Designing a minibinder against YjbR

A tryptophan on a strand of the YjbR protein offers a broad aromatic surface, at a site that also holds charged side chains and a glycine-rich stretch. Our binder is a helical miniprotein of 74 residues. All structures and binding outcomes here are computed predictions, not measurements.

Target sequence: MADADDVRRLALALPDVVEIDSEGFDFRVGGKGFVWSYPERTPGTPRRIRTDIAVLYVGDEAEKQALLLGEPELFFTTSGYDGLPLVMLRLAQVDVARLEELVTDAWHMRVPDTLVGEPDGADPVSPGLSGAEQ

Starting binder: SIFEDPAFIFALDEAAELINFPLGIPPEEVKERFKRFARERGYEKQLGAEKDPKRFAALFASVISEFYQELSAQ

Computed backbone of the complex, before any changes:
């Protein structure tokens, strides 16, 4: 099963990923986060960073609900996350192969088109000869 | 003003942190832009008038969702 070291390894293996200094982990591409450690909030106490739980960017509400309903042992949410495209993942319950899929998919949804090129925009132009896309 | 209520301040602090991650907008800027957004659309009054905790939570989530969609489209 997975842990925070697996998240770090898998995220940093992806193109153009930057780790933001934090009390846990926080991985961003193009300035936008796709997987980070869960900031647990309880009224009346300082927030606590949980590194055994990852907050994962998901594309839309339908995908969020599909994950929550289909894999309730892996994913959960709280009322503070209502209306946001985010879901929590229990790292101790997920295998590394599944974690890699989830982290890679989140990265894909956050990476700017200018960094990876659109699939139909894959450039057949002569390598390294032009700064213009043509 | 609902913006001065401690429970609301707590909730907005959490939302601002959660919006910072996917959008990269500093949490203090998120809070300032949220307050302006809410004032302009009458949500400040609606949130301040809602006394039932469950209805308040649903309204806040709805307002946050609309705000997030607007920010993410920029």

In the starting model, binder helix 1 sets Phe21 and Pro22 against that tryptophan, target Trp36, while binder Glu17 forms salt bridges with target Arg41 and Arg47. Binder Leu18 and Ile19, joined by Ile64 and Tyr68 from helix 4, gather around target Leu84. Each trial mutates the binder and is compared with the reference, meaning the best design so far.

Q: What does Y68M do in helix 4?

A: It is predicted to weaken binding greatly. Binder Tyr68 rests on target Leu84 and Pro85, and with methionine the complex cannot be modelled confidently. A flexible chain may be a poor substitute for a flat ring on this loop.

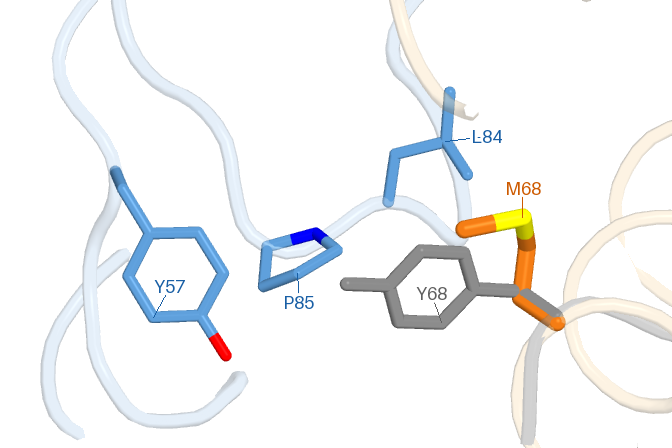
Y68M, laid onto the reference pose near target Tyr57, Leu84 and Pro85, with the old side chain gray, the new one orange and target residues blue. Dashes in these pictures mark polar contacts in a single prediction; some don't hold up in repeat predictions, and the text doesn't count them.

Q: How does I19W fare in helix 1?

A: Predicted binding weakens sharply. Binder Ile19 touches target Leu84, whereas the tryptophan variant has no reliable placement. Both side chains are hydrophobic, so size or shape is the likelier problem.

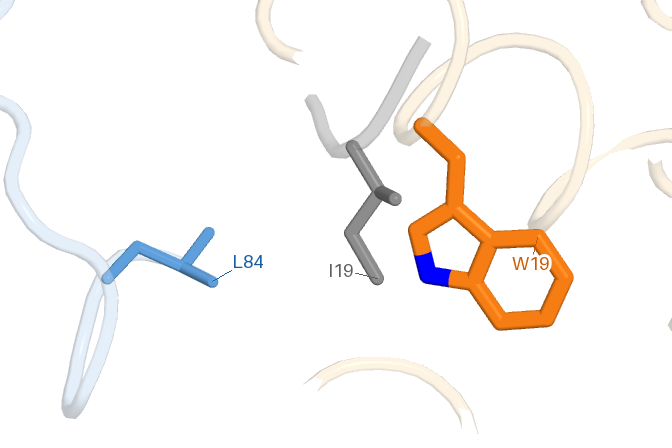
I19W beside target Leu84.

Q: What about F21K, further along that helix?

A: This is predicted to weaken binding. Binder Phe21 lies against target Asp26 and Trp36, with a backbone hydrogen bond to Gly33. Lysine keeps that bond and the Trp36 contact and forms a salt bridge with Asp26, but it brings positive charge near target Arg28. Repulsion may outweigh the new pairing. Binder Asn20 also loses its hydrogen bond to Arg28, and binder Glu17 its contact with target Pro39.

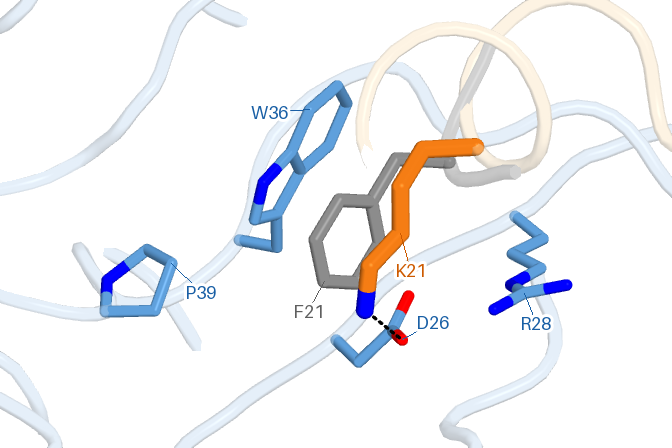
F21K among target Asp26, Arg28, Trp36 and Pro39.

Q: What follows from F10S+E17R+L23P, all in helix 1?

A: Binding is predicted to weaken severely, and no dependable pose emerges. In the reference, binder Phe10 contacts target Thr42 and Pro43, binder Glu17 pairs with two arginines, and binder Leu23 only grazes the target. Charge reversal, a lost ring and a helix-straining proline could each contribute.

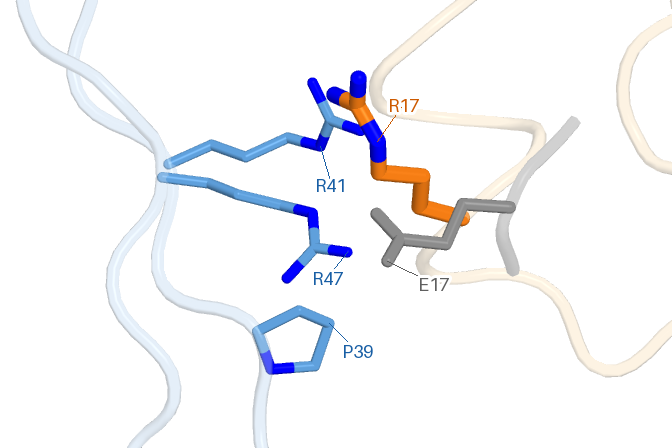
E17R, overlaid on the reference pose, with target Pro39, Arg41 and Arg47.

Q: And N20Y+F21N+A61S, spanning helices 1 and 4?

A: The prediction is much weaker binding. Binder Tyr20 still hydrogen-bonds to target Arg28, and binder Asn21 gains hydrogen bonds to target Asp26 and Trp36. However, binder Ser61 scarcely reaches target Asp82, where alanine was seated, and binder Ile64 leaves target Leu84. Added hydrogen bonds need not mean a better interface, though no single mutation can be blamed.

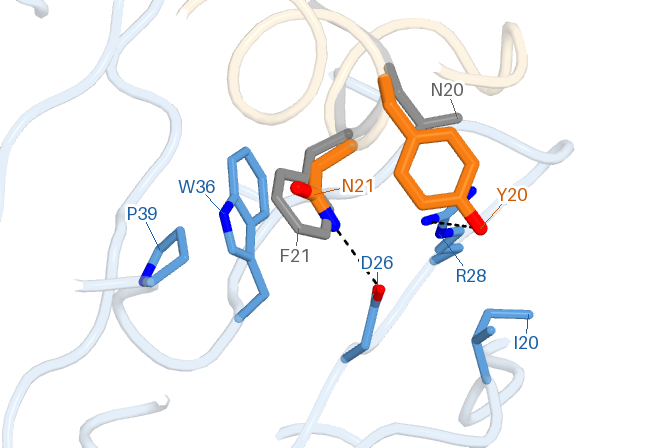
N20Y+F21N with target Asp26, Arg28 and Trp36.

Q: Does E14T in helix 1 make a difference?

A: Predicted binding is essentially unchanged. Binder Glu14 leans on target Arg41, and threonine keeps that contact while adding a hydrogen bond. Binder Ser65 also bonds to the backbone of target Gly83. Neither addition brings a clear benefit, so the reference stays.

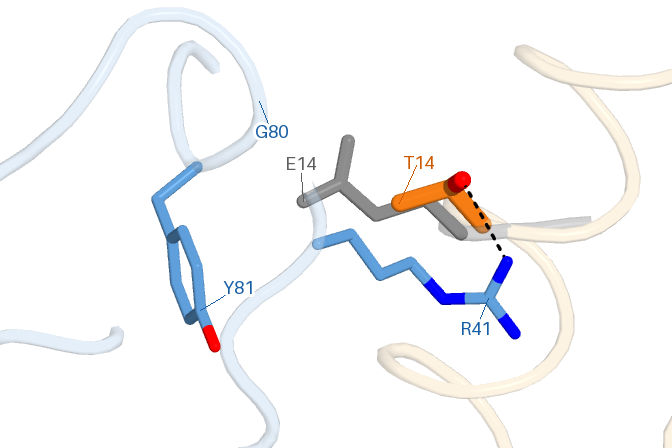
E14T near target Arg41, Gly80 and Tyr81.

Q: What about E14W at the same position?

A: It is expected to weaken binding. The tryptophan still touches target Arg41 and also reaches Pro39, so the contacts do not explain the loss. Perhaps this spot suits smaller polar residues.

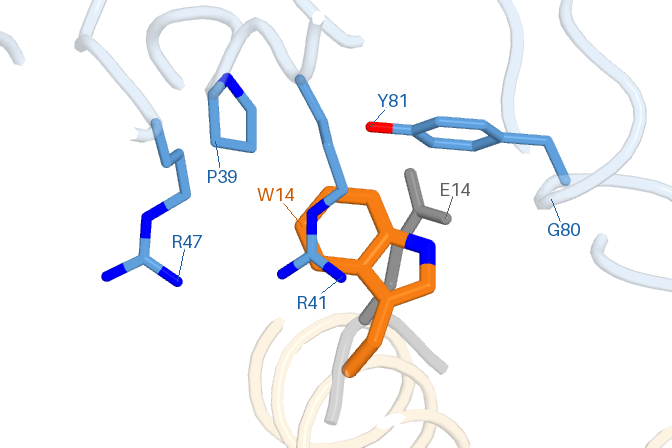
E14W with target Pro39, Arg41 and Arg47.

Q: How does helix 1 respond to E17T+N20D+F21L?

A: Modelled binding weakens greatly, leaving the pose uncertain. The mutations remove the charge that pairs with target Arg41 and Arg47, alter the partner of target Arg28, and take the ring away from target Trp36. Their effects cannot be separated.

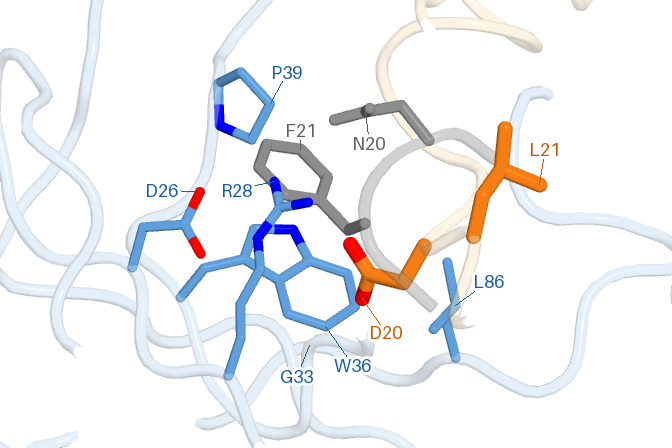
N20D+F21L, superimposed on the reference pose, near target Asp26, Arg28 and Trp36.

Q: What happens with F21R?

A: It is predicted to weaken binding sharply. Like lysine, arginine pairs with target Asp26 and keeps the Trp36 and Gly33 contacts, yet sits close to target Arg28. Binder Glu17 loses its salt bridge to target Arg41, which pairs with binder Glu14 instead, and contacts with target Pro39 and Pro43 are lost. Together, the two trials suggest that positive charge is unwelcome here.

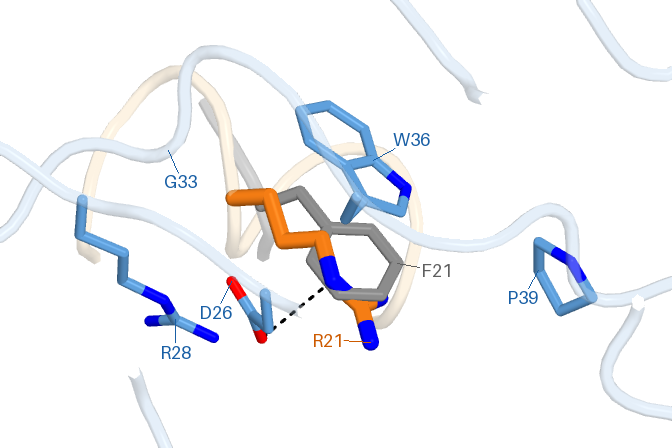
F21R beside target Asp26, Arg28, Gly33 and Trp36.

Q: What does P22Q do, one residue along?

A: Predicted binding weakens greatly. Binder Pro22 nestles against target Trp36 and Tyr57, and its backbone hydrogen-bonds to target Arg110. The glutamine variant cannot be placed reliably. A polar amide may be poorly suited to this aromatic corner.

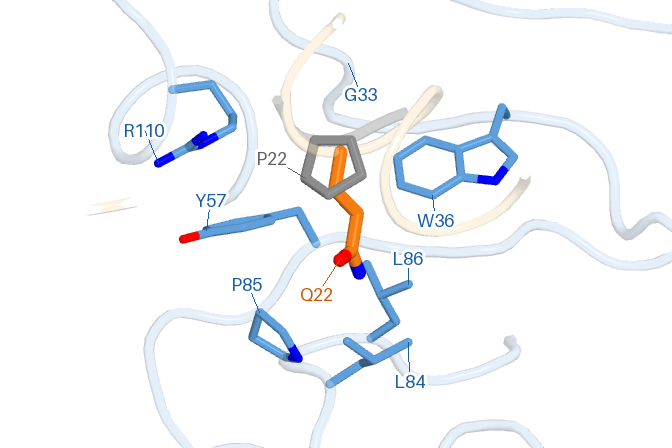
P22Q, laid onto the reference pose, with target Trp36, Tyr57 and Arg110.

Q: What comes of I9Q+F21Y+E70F, across helices 1 and 4?

A: The combination is predicted to strengthen binding greatly, and all three mutations enter the reference. Binder Tyr21 retains phenylalanine's contacts with target Asp26, Trp36 and Gly33, while binder positions 9 and 70 make no steady contact before or after. An uncharged ring with a polar tip plausibly suits this mixed surface, but the contacts do not explain the gain, and tyrosine alone cannot take the credit.

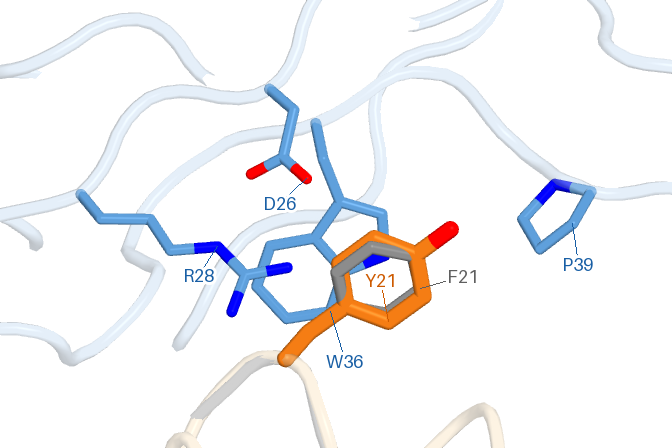
F21Y with target Asp26, Arg28, Trp36 and Pro39.

Q: How does L18W fare in helix 1?

A: It is expected to weaken binding severely. Binder Leu18 sits against target Tyr81 and Leu84. Tryptophan keeps both, reaches target Gly80 and hydrogen-bonds to Tyr81, but binder Ile19 loses target Leu84 and binder Ala61 loses target Asp82. The large ring may prop its neighbours away from the loop.

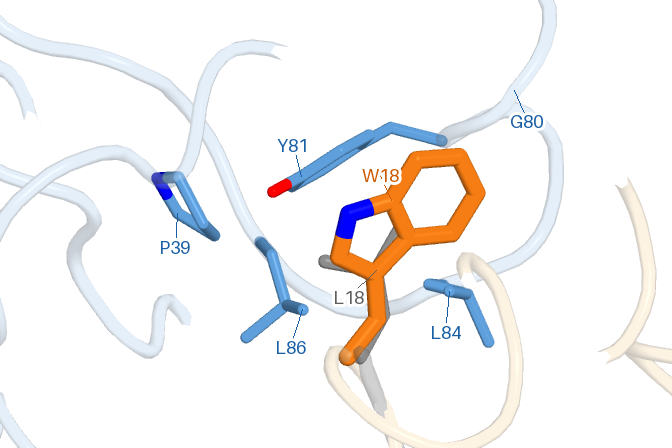
L18W among target Gly80, Tyr81 and Leu84.

Q: And A15K, a turn earlier in that helix?

A: This is predicted to strengthen binding and joins the reference. Binder Ala15 has no lasting target contact, whereas lysine lies along target Gly80 and hydrogen-bonds to the backbones of target Ser79, Gly80 and Asp82. Binder Ile64 also gains contact with target Gly83. Carbonyl oxygens exposed where a target helix ends probably suit the positive amino group.

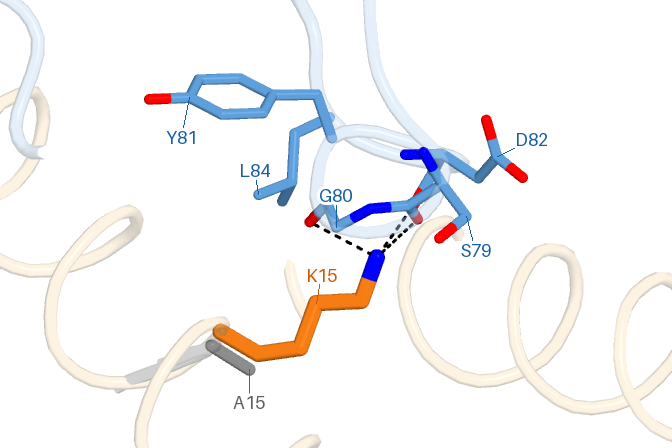
A15K with target Ser79, Gly80 and Asp82.

Q: What follows from K15A+P22M+Q69E?

A: Predicted binding holds about level, and the reference stays. The lysine's hydrogen bonds disappear, while binder Met22 keeps proline's contacts and extends to target Leu84, Pro85 and Leu86. Binder Tyr68 gains a hydrogen bond to target Tyr57, and binder position 69, in helix 4, has no steady contact either way. A gain at position 22 may offset a loss at 15, though this trial cannot separate them.

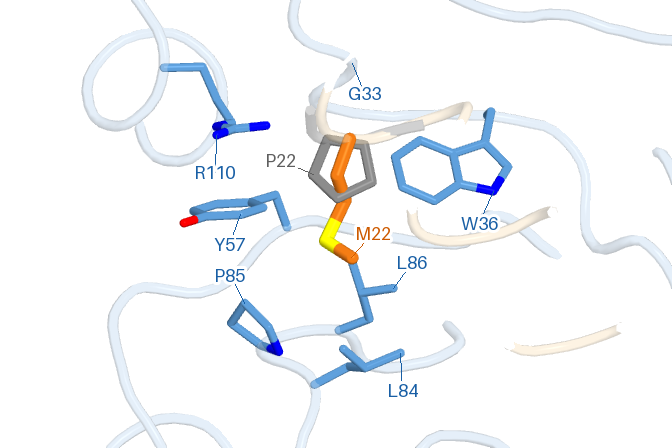
P22M among target Trp36, Tyr57, Leu84, Pro85 and Leu86.

Q: What does K15N do?

A: Modelled binding weakens sharply. Asparagine merely brushes target Gly80 and Leu84, apparently too short to replace lysine's hydrogen bonds. Binder Ile19 also loses target Leu84, and binder Ile64 loses target Gly83.

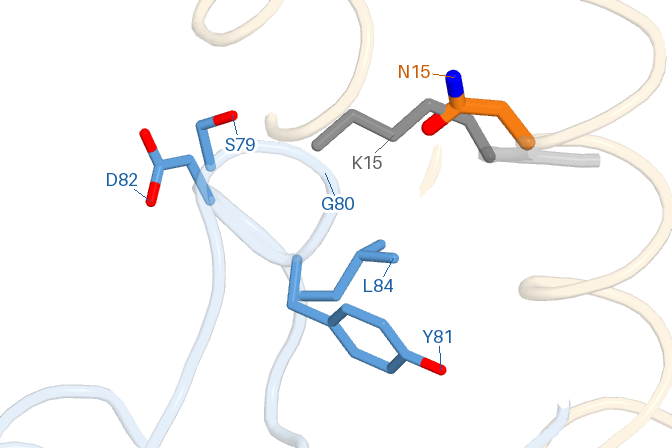
K15N near target Ser79, Gly80, Asp82 and Leu84.

Q: What about E14R+K15I+I64H, in helices 1 and 4?

A: Binding is predicted to weaken greatly. Binder Arg14 hydrogen-bonds to target Thr78 and binder His64 to the backbone of target Gly80, but binder Ile15 keeps none of lysine's contacts. Binder Ile19, Pro22 and Ala61 also part from target Leu84, Tyr57 and Asp82, respectively. Losing the lysine probably contributes, but any of the three mutations could matter.

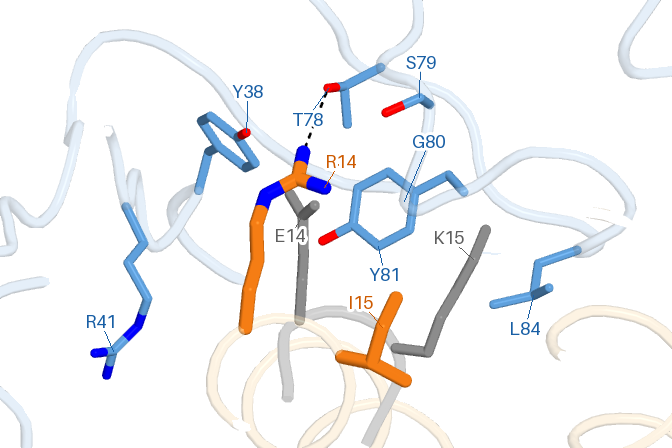
E14R+K15I with target Arg41, Thr78, Ser79 and Gly80.

Q: How does P22A fare?

A: It is predicted to strengthen binding and becomes part of the reference. Alanine keeps the backbone hydrogen bond to target Arg110 while giving up proline's contacts with target Trp36 and Tyr57. The contacts do not explain the gain; relief from proline's backbone constraints in helix 1 is one possibility.

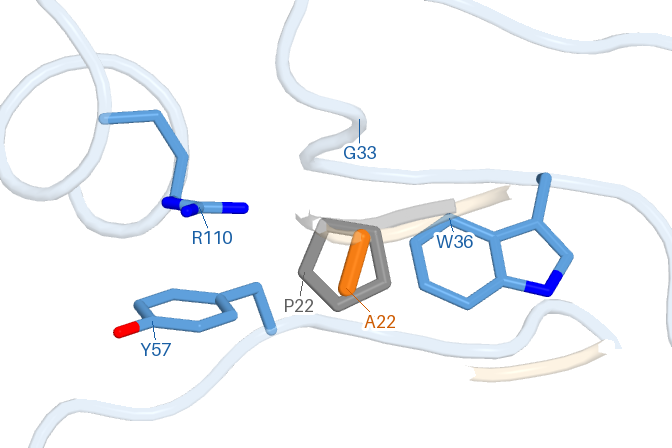
P22A near target Gly33, Trp36, Tyr57 and Arg110.

Q: And A22M at the same position?

A: Predicted binding is about the same, so alanine stays. Methionine keeps the bond to target Arg110 and touches target Trp36, Tyr57, Leu84, Pro85 and Leu86. Binder Leu18 gains target Leu86, while binder Ile19 loses target Leu84. A nonpolar, helix-friendly residue may matter more here than extra contact.

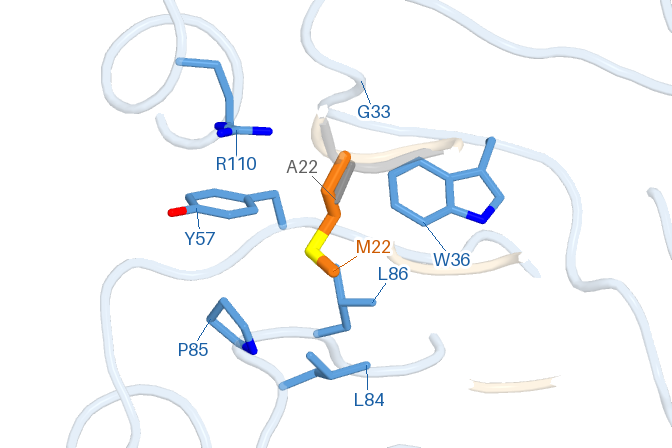
A22M among target Trp36, Tyr57, Leu84, Pro85 and Leu86.

The best design overall carries I9Q+A15K+F21Y+P22A+E70F. It is predicted to bind far more strongly than the starting binder, with a confidently modelled interface.

Final binder: SIFEDPAFQFALDEKAELINYALGIPPEEVKERFKRFARERGYEKQLGAEKDPKRFAALFASVISEFYQFLSAQ

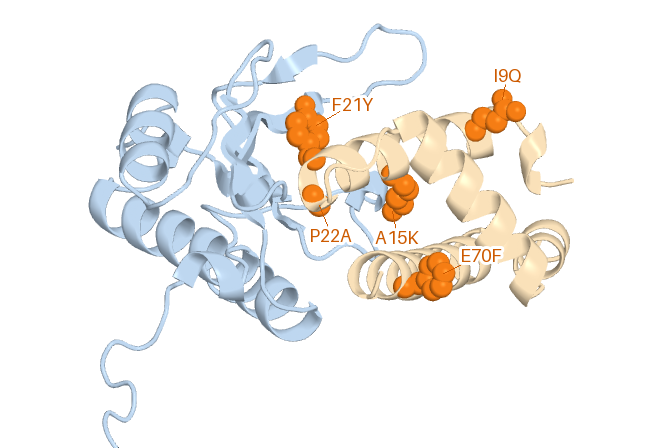
The final complex, with the target pale blue, the binder pale orange and side chains that differ from the start as orange spheres.

For this target, the predictions favor an interface carried by helix 1 and supported by helix 4. Along helix 1, they favor lysine at 15 to reach the target backbone around Gly80, glutamate at 17 facing target Arg41 and Arg47, and an uncharged aromatic ring at 21 against target Trp36. Alanine or methionine suits position 22, whose backbone meets target Arg110. Around target Leu84 and Pro85, they favor keeping binder Leu18, Ile19, Ile64 and Tyr68. The evidence for positions 17 and 64 comes only from combined mutations, as does that for binder Gln9, Tyr21 and Phe70.

The predictions argue against tryptophan at binder positions 14, 18 or 19, positive charge at 21, asparagine at 15, glutamine at 22 and methionine at 68. They favor new contacts that leave the neighbouring ones in place.